Student: The target is a DNA repair protein from Bacteroidota.

Its sequence is: METLQIQNDLLNISEIKISYQPKFKASERPQISCSKQGYEIMKAYWNVDTIAFQEEFKILLLNRNNRLLGVYHVGTGGMSGVVVDAKLVFCAALKAAASSIMLFHNHPSGNLKPSTADIQITNRLVQIGKFMDMPILDHIIITPDDGYYSFADEGLI

The starting minibinder is: DDLAQEKRKLRRAIRVFGGEDDAEFFEELVREVMADFAAEHDIDPDDAEETAEEVLDELREFLARND

Predicted complex (target, then binder):
């Protein structure tokens, strides 16, 4: 059994802000049934001014019907050191009453291939998600260009 | 039924987030989540508060065993 690691950062629940971007009418919350639909929503949401300049990690929070509840920006950072705090991911999901989660991050360079660190954090979040009954449905890498890498499509999830 | 499912998720979260360093944060999370959940699902606020206290009692028991 893998040891769960939680960053020793001071957390305040009021600092966890879930946004509903991209903006949709409440009566027409997007339903996400495949990796491409998740990609299209998050790519439209992603700030075009940052996608080529810095690595960001974001999640989509979904209800039982796989409809979008919100988007949460988990963190910003480079490839060295810890990029994702699992505590923030699952606290945001609990706060939104989510049933499942999709993970996203960008590679400013345009390289779609996941790093070893990307694979390791994904595996850890998948294991926590199974335990929490809040499964990680996919991890999608985006770039400034068209296209994406899906962990689920490639069989890594 | 929905309340029971939410309670189960929060109870499982104790084992992920229930360490001494995070206990105050997790207590706030439980109370906020249950209040928001009750409002979203038209659940009696008193029932949601009781559920939150049940989860928090389990957290306190968890912390006592790990001392």
């Amino acid at each position: 059994m893998e040891t769960l690691q939680i960053q020793n950062d001071l957390l305040n629940i009021s600092e966890i802000k879930i946004s509903y971007q991209p903006k949709f009418k409440a009566s027409e919350r997007p339903q996400i049934s495949c990796s491409k639909q998740g990609y299209e929503i998050m790519k439209a949401y992603w700030n075009v001014d940052t996608i080529a300049f810095q690595e960001e990690f974001k999640i989509l929070l979904l209800n039982r019907n796989n409809r979008l509840l919100g988007v949460y920006h988990v963190g910003t950072g480079g490839m060295s050191g810890v990029v994702v705090d699992a505590k923030l991911v699952f606290c945001a999901a609990l706060k939104a009453a989510a049933s499942s989660i999709m993970l996203f991050h960008n590679h400013p360079s345009g390289n779609l291939k996941p790093s070893t660190a990307d694979i390791q954090i994904t595996n850890r979040l998948v294991q926590i998600g199974k335990f929490m009954d809040m499964p990680i449905l996919d991890h999608i890498i985006i770039t400034p260009d068209d296209g994406y890498y899906s962990f689920a499509d490639e069989g890594l999830i | 039924d929905d309340l029971a499912q939410e309670k189960r998720k929060l109870r499982r979260a104790i084992r992920v987030f229930g360490g001494e360093d995070d206990a105050e944060f997790f207590e706030e999370l439980v109370r906020e989540v249950m209040a928001d959940f009750a409002a979203e699902h038209d659940i009696d606020p008193d029932d949601a508060e009781e559920t939150a206290e049940e989860v928090l009692d389990e957290l306190r028991e968890f912390l006592a065993r790990n001392d």

Tutor: Every structure and binding outcome here is predicted from models of the complex, not measured.

Student: What does the binder mutation D22M do in the first round?

Tutor: It ranks worse than the starting design. D22, on binder helix 2, forms a salt bridge with target K87, and with methionine the binder cannot be placed reliably. Losing that charge pair is the likely cost.

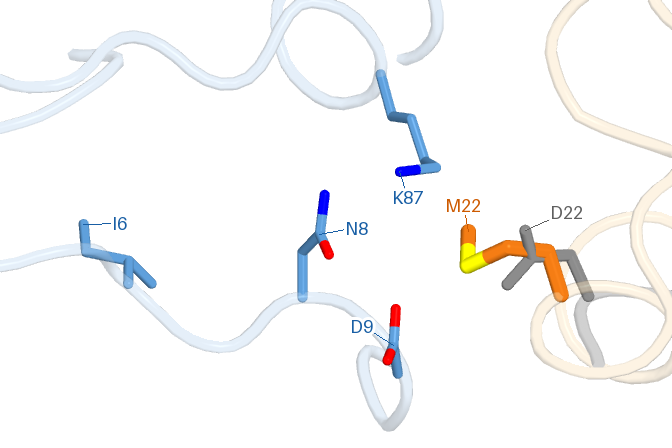
D22M near target D9 and K87, with the old side chain gray, the new one orange and target residues blue. Only one of the repeated predictions is pictured each time, with dashes for its possible hydrogen bonds; some don't hold up in repeat predictions, and the text doesn't count them.

Student: What about D2E, R15M and D22W together?

Tutor: They score below the start, which remains the incumbent. On helix 1, D2 has no stable contact and R15 lies against target F131. Tryptophan cannot keep D22's salt bridge, but the modeled complex is too uncertain to blame one mutation.

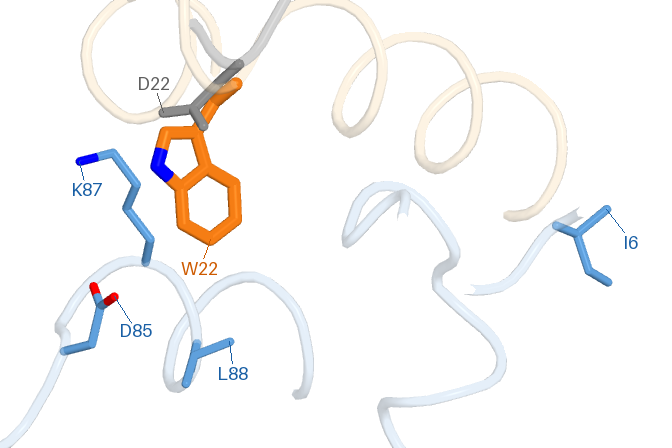
D22W with target D85, K87 and L88.

Student: And Q5I with E28R?

Tutor: The rank is about unchanged. Position 5 trades a hydrogen bond to target R64 for a glancing contact, while position 28 leaves target I13 and hydrogen-bonds to the backbone of target L11. These changes may offset each other, and neither is kept.

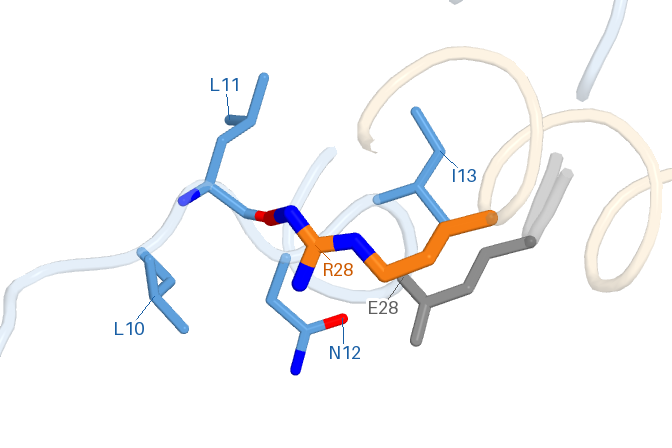
E28R beside target L11, N12 and I13.

Student: How does R12M fare?

Tutor: It is a poorer predicted binder. R12 on helix 1 rests against target F131 and hydrogen-bonds to its backbone. The variant's position is uncertain, but methionine's side chain cannot donate that bond, which may explain the drop.

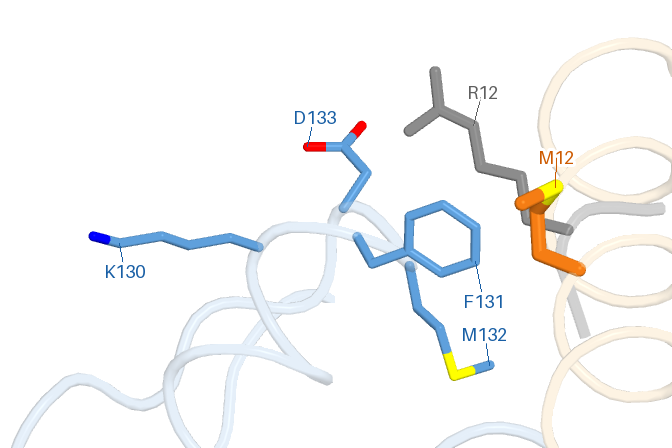
R12M near target F131, M132 and D133.

Student: Suppose helix 2 takes F25E, L29T and E32D.

Tutor: That ranks far worse, with no dependable docking. In the incumbent, F25 and L29 both cover target I13 and C91, and E32 pairs with target K95. Losing hydrophobic cover and shortening the acid could both matter, but their effects are not separated.

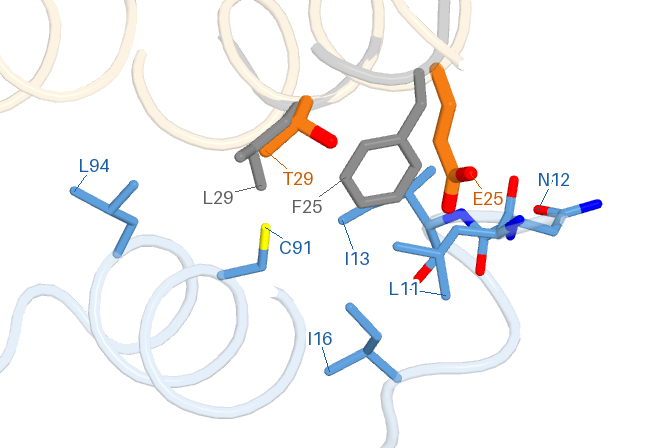
F25E and L29T laid onto the earlier pose, with target I13, I16 and C91.

Student: What happens with V16Q alone?

Tutor: It scores far below the incumbent. V16 on helix 1 sits against target I128, and the variant has no trustworthy placement. A polar amide probably suits that hydrophobic spot poorly.

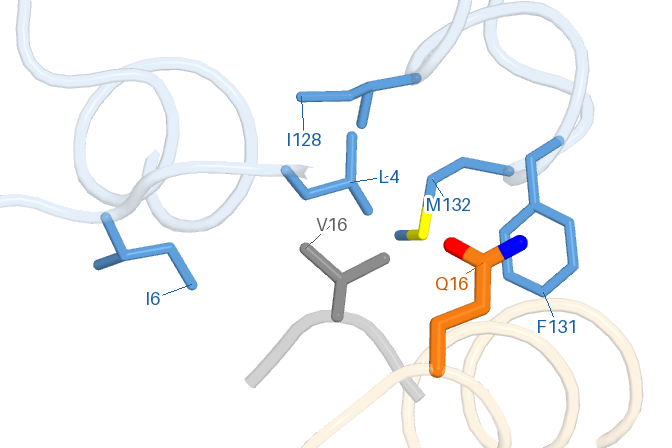
V16Q laid onto the earlier pose, near target I128, F131 and M132.

Student: How about K9R, F17W and D22E?

Tutor: The combination is inferior by the score. K9 reaches target M134 and the backbone of A98, while F17 nestles among target K87, F90 and C91. Charges are preserved, so added bulk may be responsible, though the model is too unsure to show where.

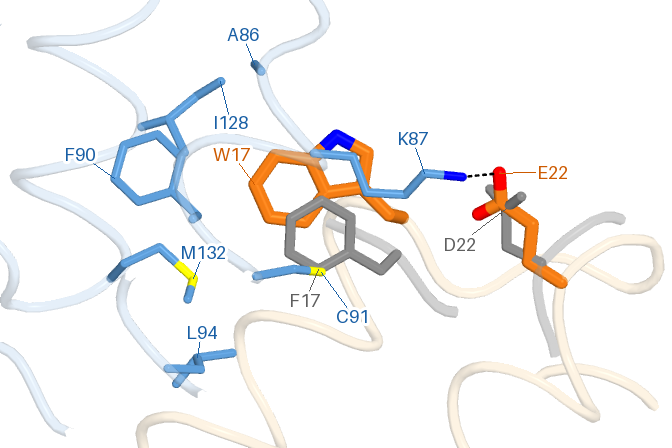
F17W and D22E with target K87, F90, C91 and I128.

Student: What does E6Q do?

Tutor: It ranks better and becomes the incumbent. Both side chains only graze target L94 from helix 1, and binder D22 loses some packing with target K87. The contacts do not explain the gain.

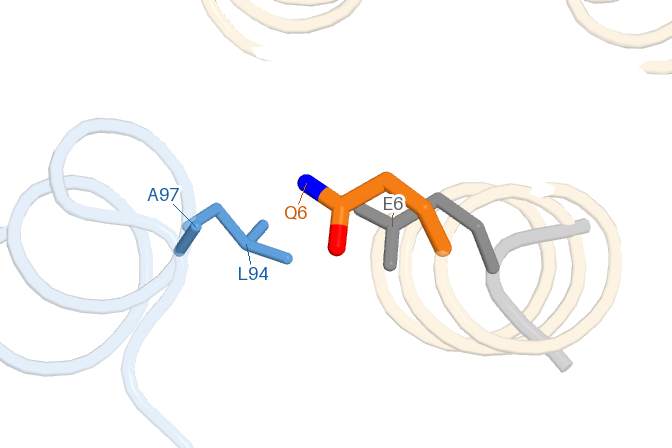
E6Q beside target L94 and A97.

Student: On top of Q6, what do K9R, A13L and E28R give?

Tutor: Roughly a tie, so none is retained. R9 adds a hydrogen bond to the backbone of target D133. Where A13 meets only target M132, leucine also reaches F90 and L94. R28, however, loosens the contact with target I13, perhaps canceling those gains.

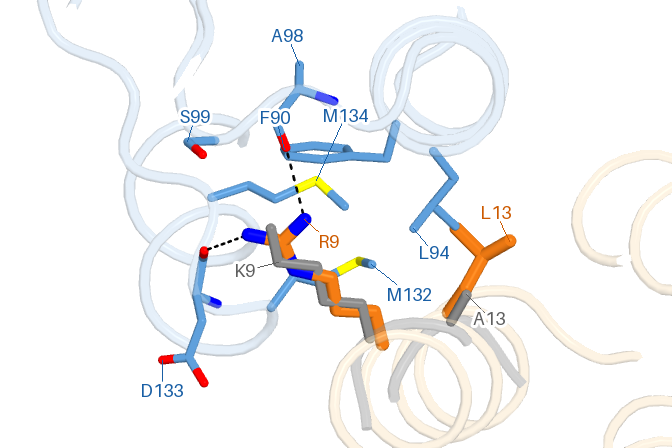
K9R and A13L with target F90, L94, M132 and D133.

Student: And E40H?

Tutor: It scores level with the incumbent and is dropped. Neither side chain at this helix 2 position holds a steady contact with the target.

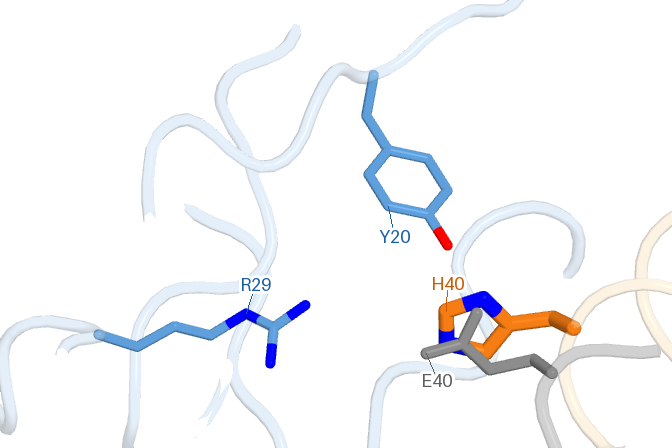
E40H near target Y20 and R29.

Student: What follows from Q6R and L10R?

Tutor: A far poorer predicted binder, whose placement is unresolved. Q6 only brushes target L94, but binder L10 leans directly on it. Putting charge against that leucine is plausibly costly, although neither arginine is tested alone.

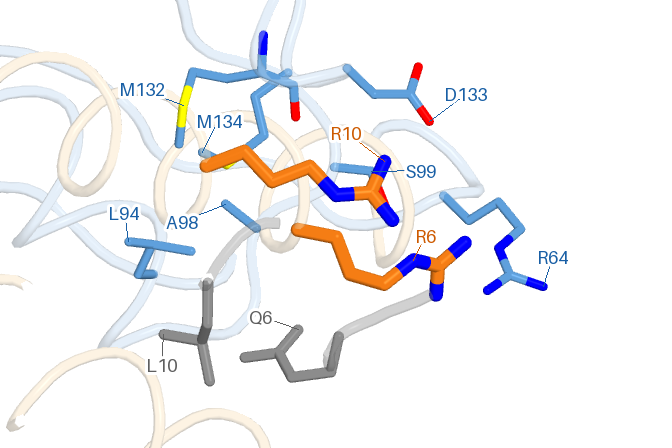
Q6R and L10R laid onto the earlier pose, with target R64, L94 and M134.

Student: How does V16S compare?

Tutor: It ranks far worse. The incumbent's valine touches target F131, and serine yields no reliable complex. With both a larger and a smaller polar residue doing badly, position 16 appears to need hydrophobic character.

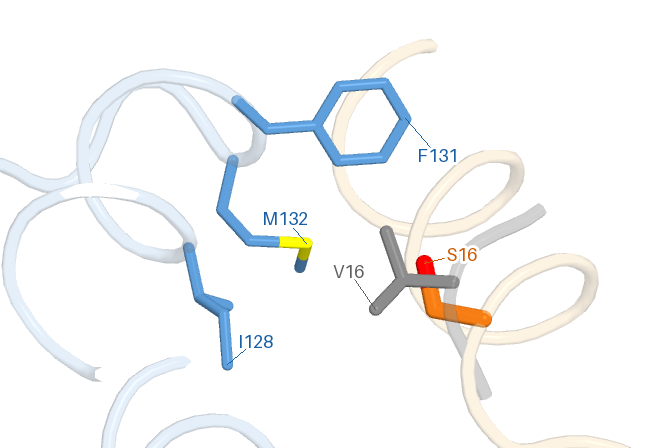
V16S with target I128, F131 and M132.

Student: What about A13F?

Tutor: It scores far above the incumbent and replaces it. Alanine reaches only target M132, whereas the ring extends from helix 1 to target K87, F90, C91 and L94 as well, apparently filling a mostly hydrophobic hollow. Meanwhile, binder D21 takes over the salt bridge to target K87 from D22.

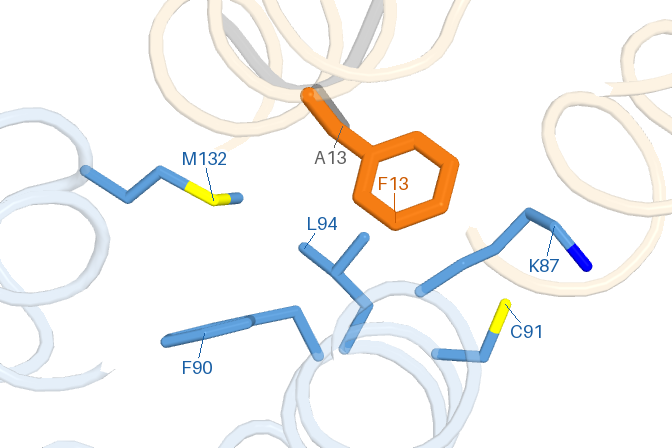
A13F among target K87, F90, C91, L94 and M132.

Student: With F13 in place, what do R12F and F17W do?

Tutor: They rank worse. W17 meets the same target residues as F17. F12 stays against target F131 and M132 but loses the backbone hydrogen bond, and binder V16 loses target I128 and F131. The missing bond would fit the R12M result, though crowding by tryptophan is also possible.

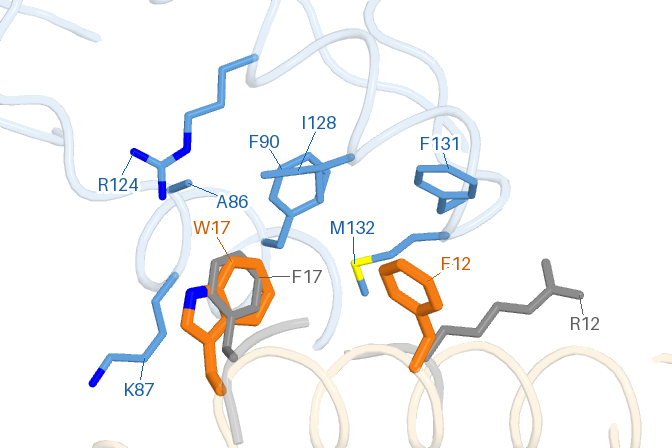
R12F and F17W with target F90, I128, F131 and M132.

Student: And L29E, D36L and H41M on helix 2?

Tutor: This set is superior by the score, and all three carry forward. E29 gives up target I13, keeps C91 and gains a salt bridge to K95. L36 lies along that same lysine, where aspartate had no stable contact, and position 41 stays unengaged. Meeting both the lysine's charge and its hydrocarbon stem may help, but no mutation is isolated.

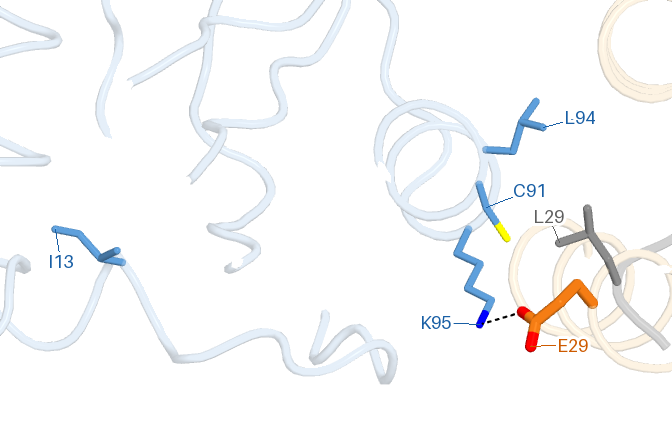
L29E with target I13, C91 and K95.

Student: What does K9R do by itself?

Tutor: The rank hardly moves, so lysine stays. Arginine gains hydrogen bonds to the backbone of target A98 and D133 and keeps M134, but leaves L94. It looks like an even trade.

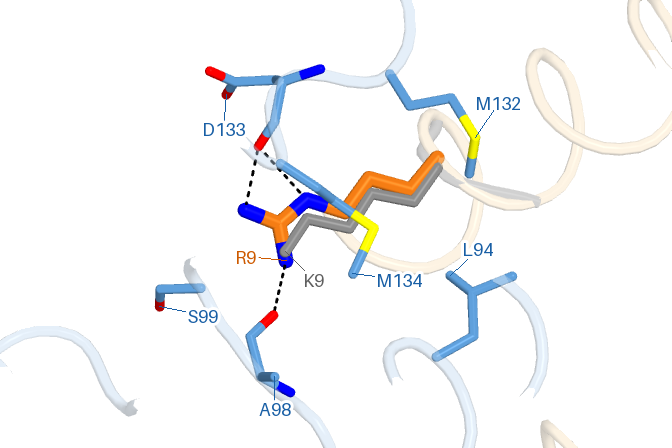
K9R near target L94, A98, D133 and M134, with the old binder laid onto the new pose.

Student: How about F13I with R15Q?

Tutor: They score about the same as the incumbent, which stands. Isoleucine keeps all the ring's partners except target K87, and Q15 only skims target F131, where arginine lay closer. This suggests position 13 needs hydrophobic bulk more than aromaticity.

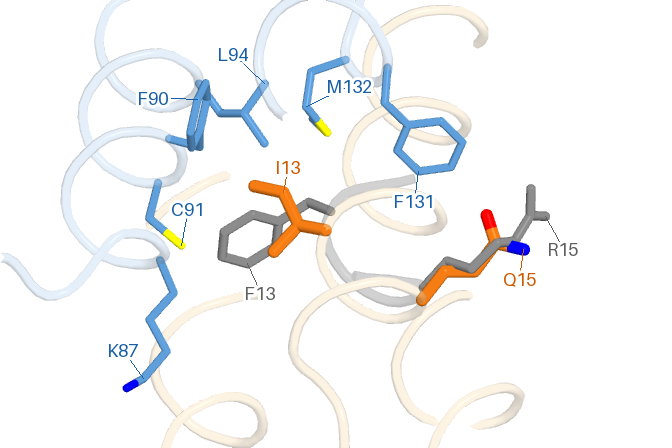
F13I and R15Q with target F90, L94, F131 and M132.

Student: And R15Q with D22N?

Tutor: That is a better predicted binder, and both are adopted. Q15 keeps the contact with target F131, N22 settles against target K87, and binder M41 now reaches target A97. D22 no longer has a steady contact by this round, which may be why its charge is now dispensable. Neither mutation can take sole credit.

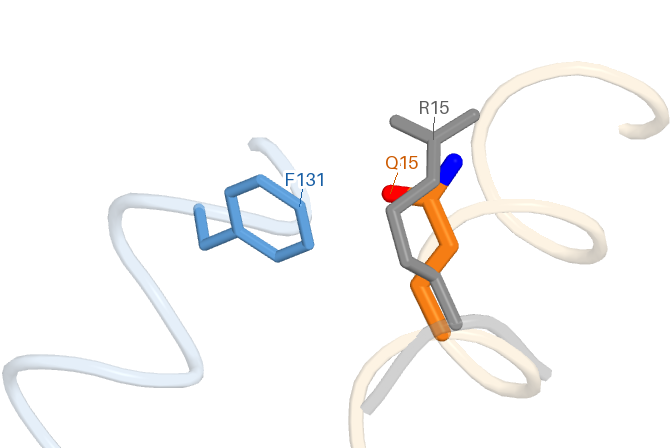
R15Q beside target F131, with the old binder laid onto the new pose.

Student: What comes of R11L and A23L?

Tutor: There is no appreciable change in rank, and they are not kept. Neither position, one on each helix, engages the target before or after. Elsewhere, gains and losses may balance: binder E20 pairs with target R124, while Q6 loses a hydrogen bond to target L94.

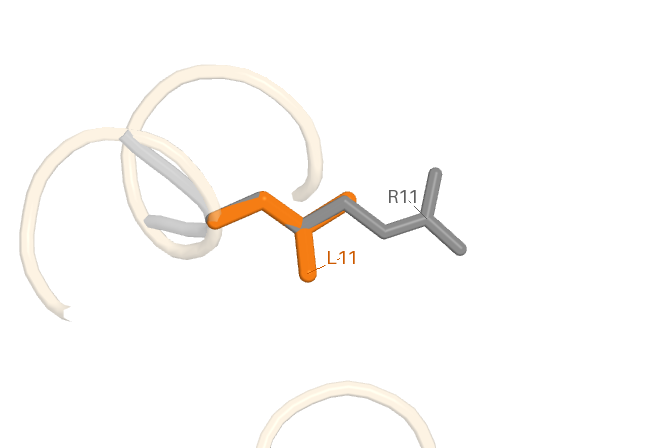
R11L, with no target residue close enough to be drawn.

Student: Which design is best overall?

Tutor: The one carrying E6Q, A13F, R15Q, D22N, L29E, D36L and H41M. It ranks far better than the start, and its interface is predicted with confidence.

Its sequence is: DDLAQQKRKLRRFIQVFGGEDNAEFFEEEVREVMALFAAEMDIDPDDAEETAEEVLDELREFLARND

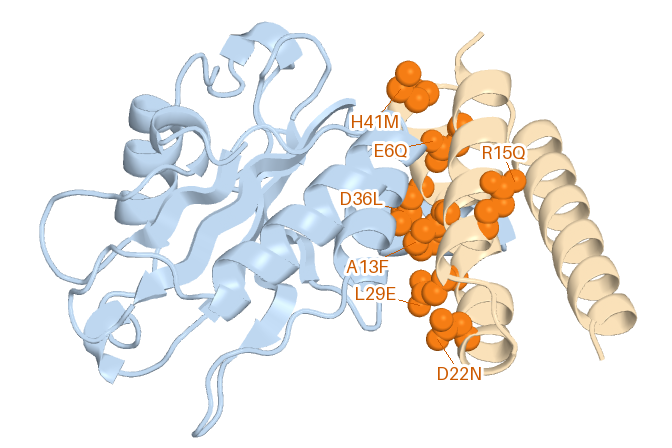
The whole final complex, with the target pale blue, the binder pale orange and side chains that differ from the start as orange spheres.

Student: So what does this target want from a binder?

Tutor: The predictions favor a hydrophobic center on helix 1. That means a bulky nonpolar residue at 13 against target F90, C91, L94 and M132, valine at 16 against target I128 and F131, and phenylalanine at 17 beside target A86, K87 and F90. At the edge, they favor arginine at 12, bonded to the backbone of target F131. Position 9 accepts lysine or arginine, and glutamine suits 6 and 15.

On helix 2, the favored design sets F25 against target K87, L88 and C91, and surrounds target K95 with acids at 29 and 32 and nonpolar side chains at 33 and 36.

The predictions argue most clearly against polar residues at 16 and against replacing R12 with a nonpolar residue. Removing D22 also looks costly while it supplies the salt bridge to target K87. Arginines at 6 and 10, tryptophan at 17 and glutamate at 25 are suspect too, though that evidence comes only from combined mutations.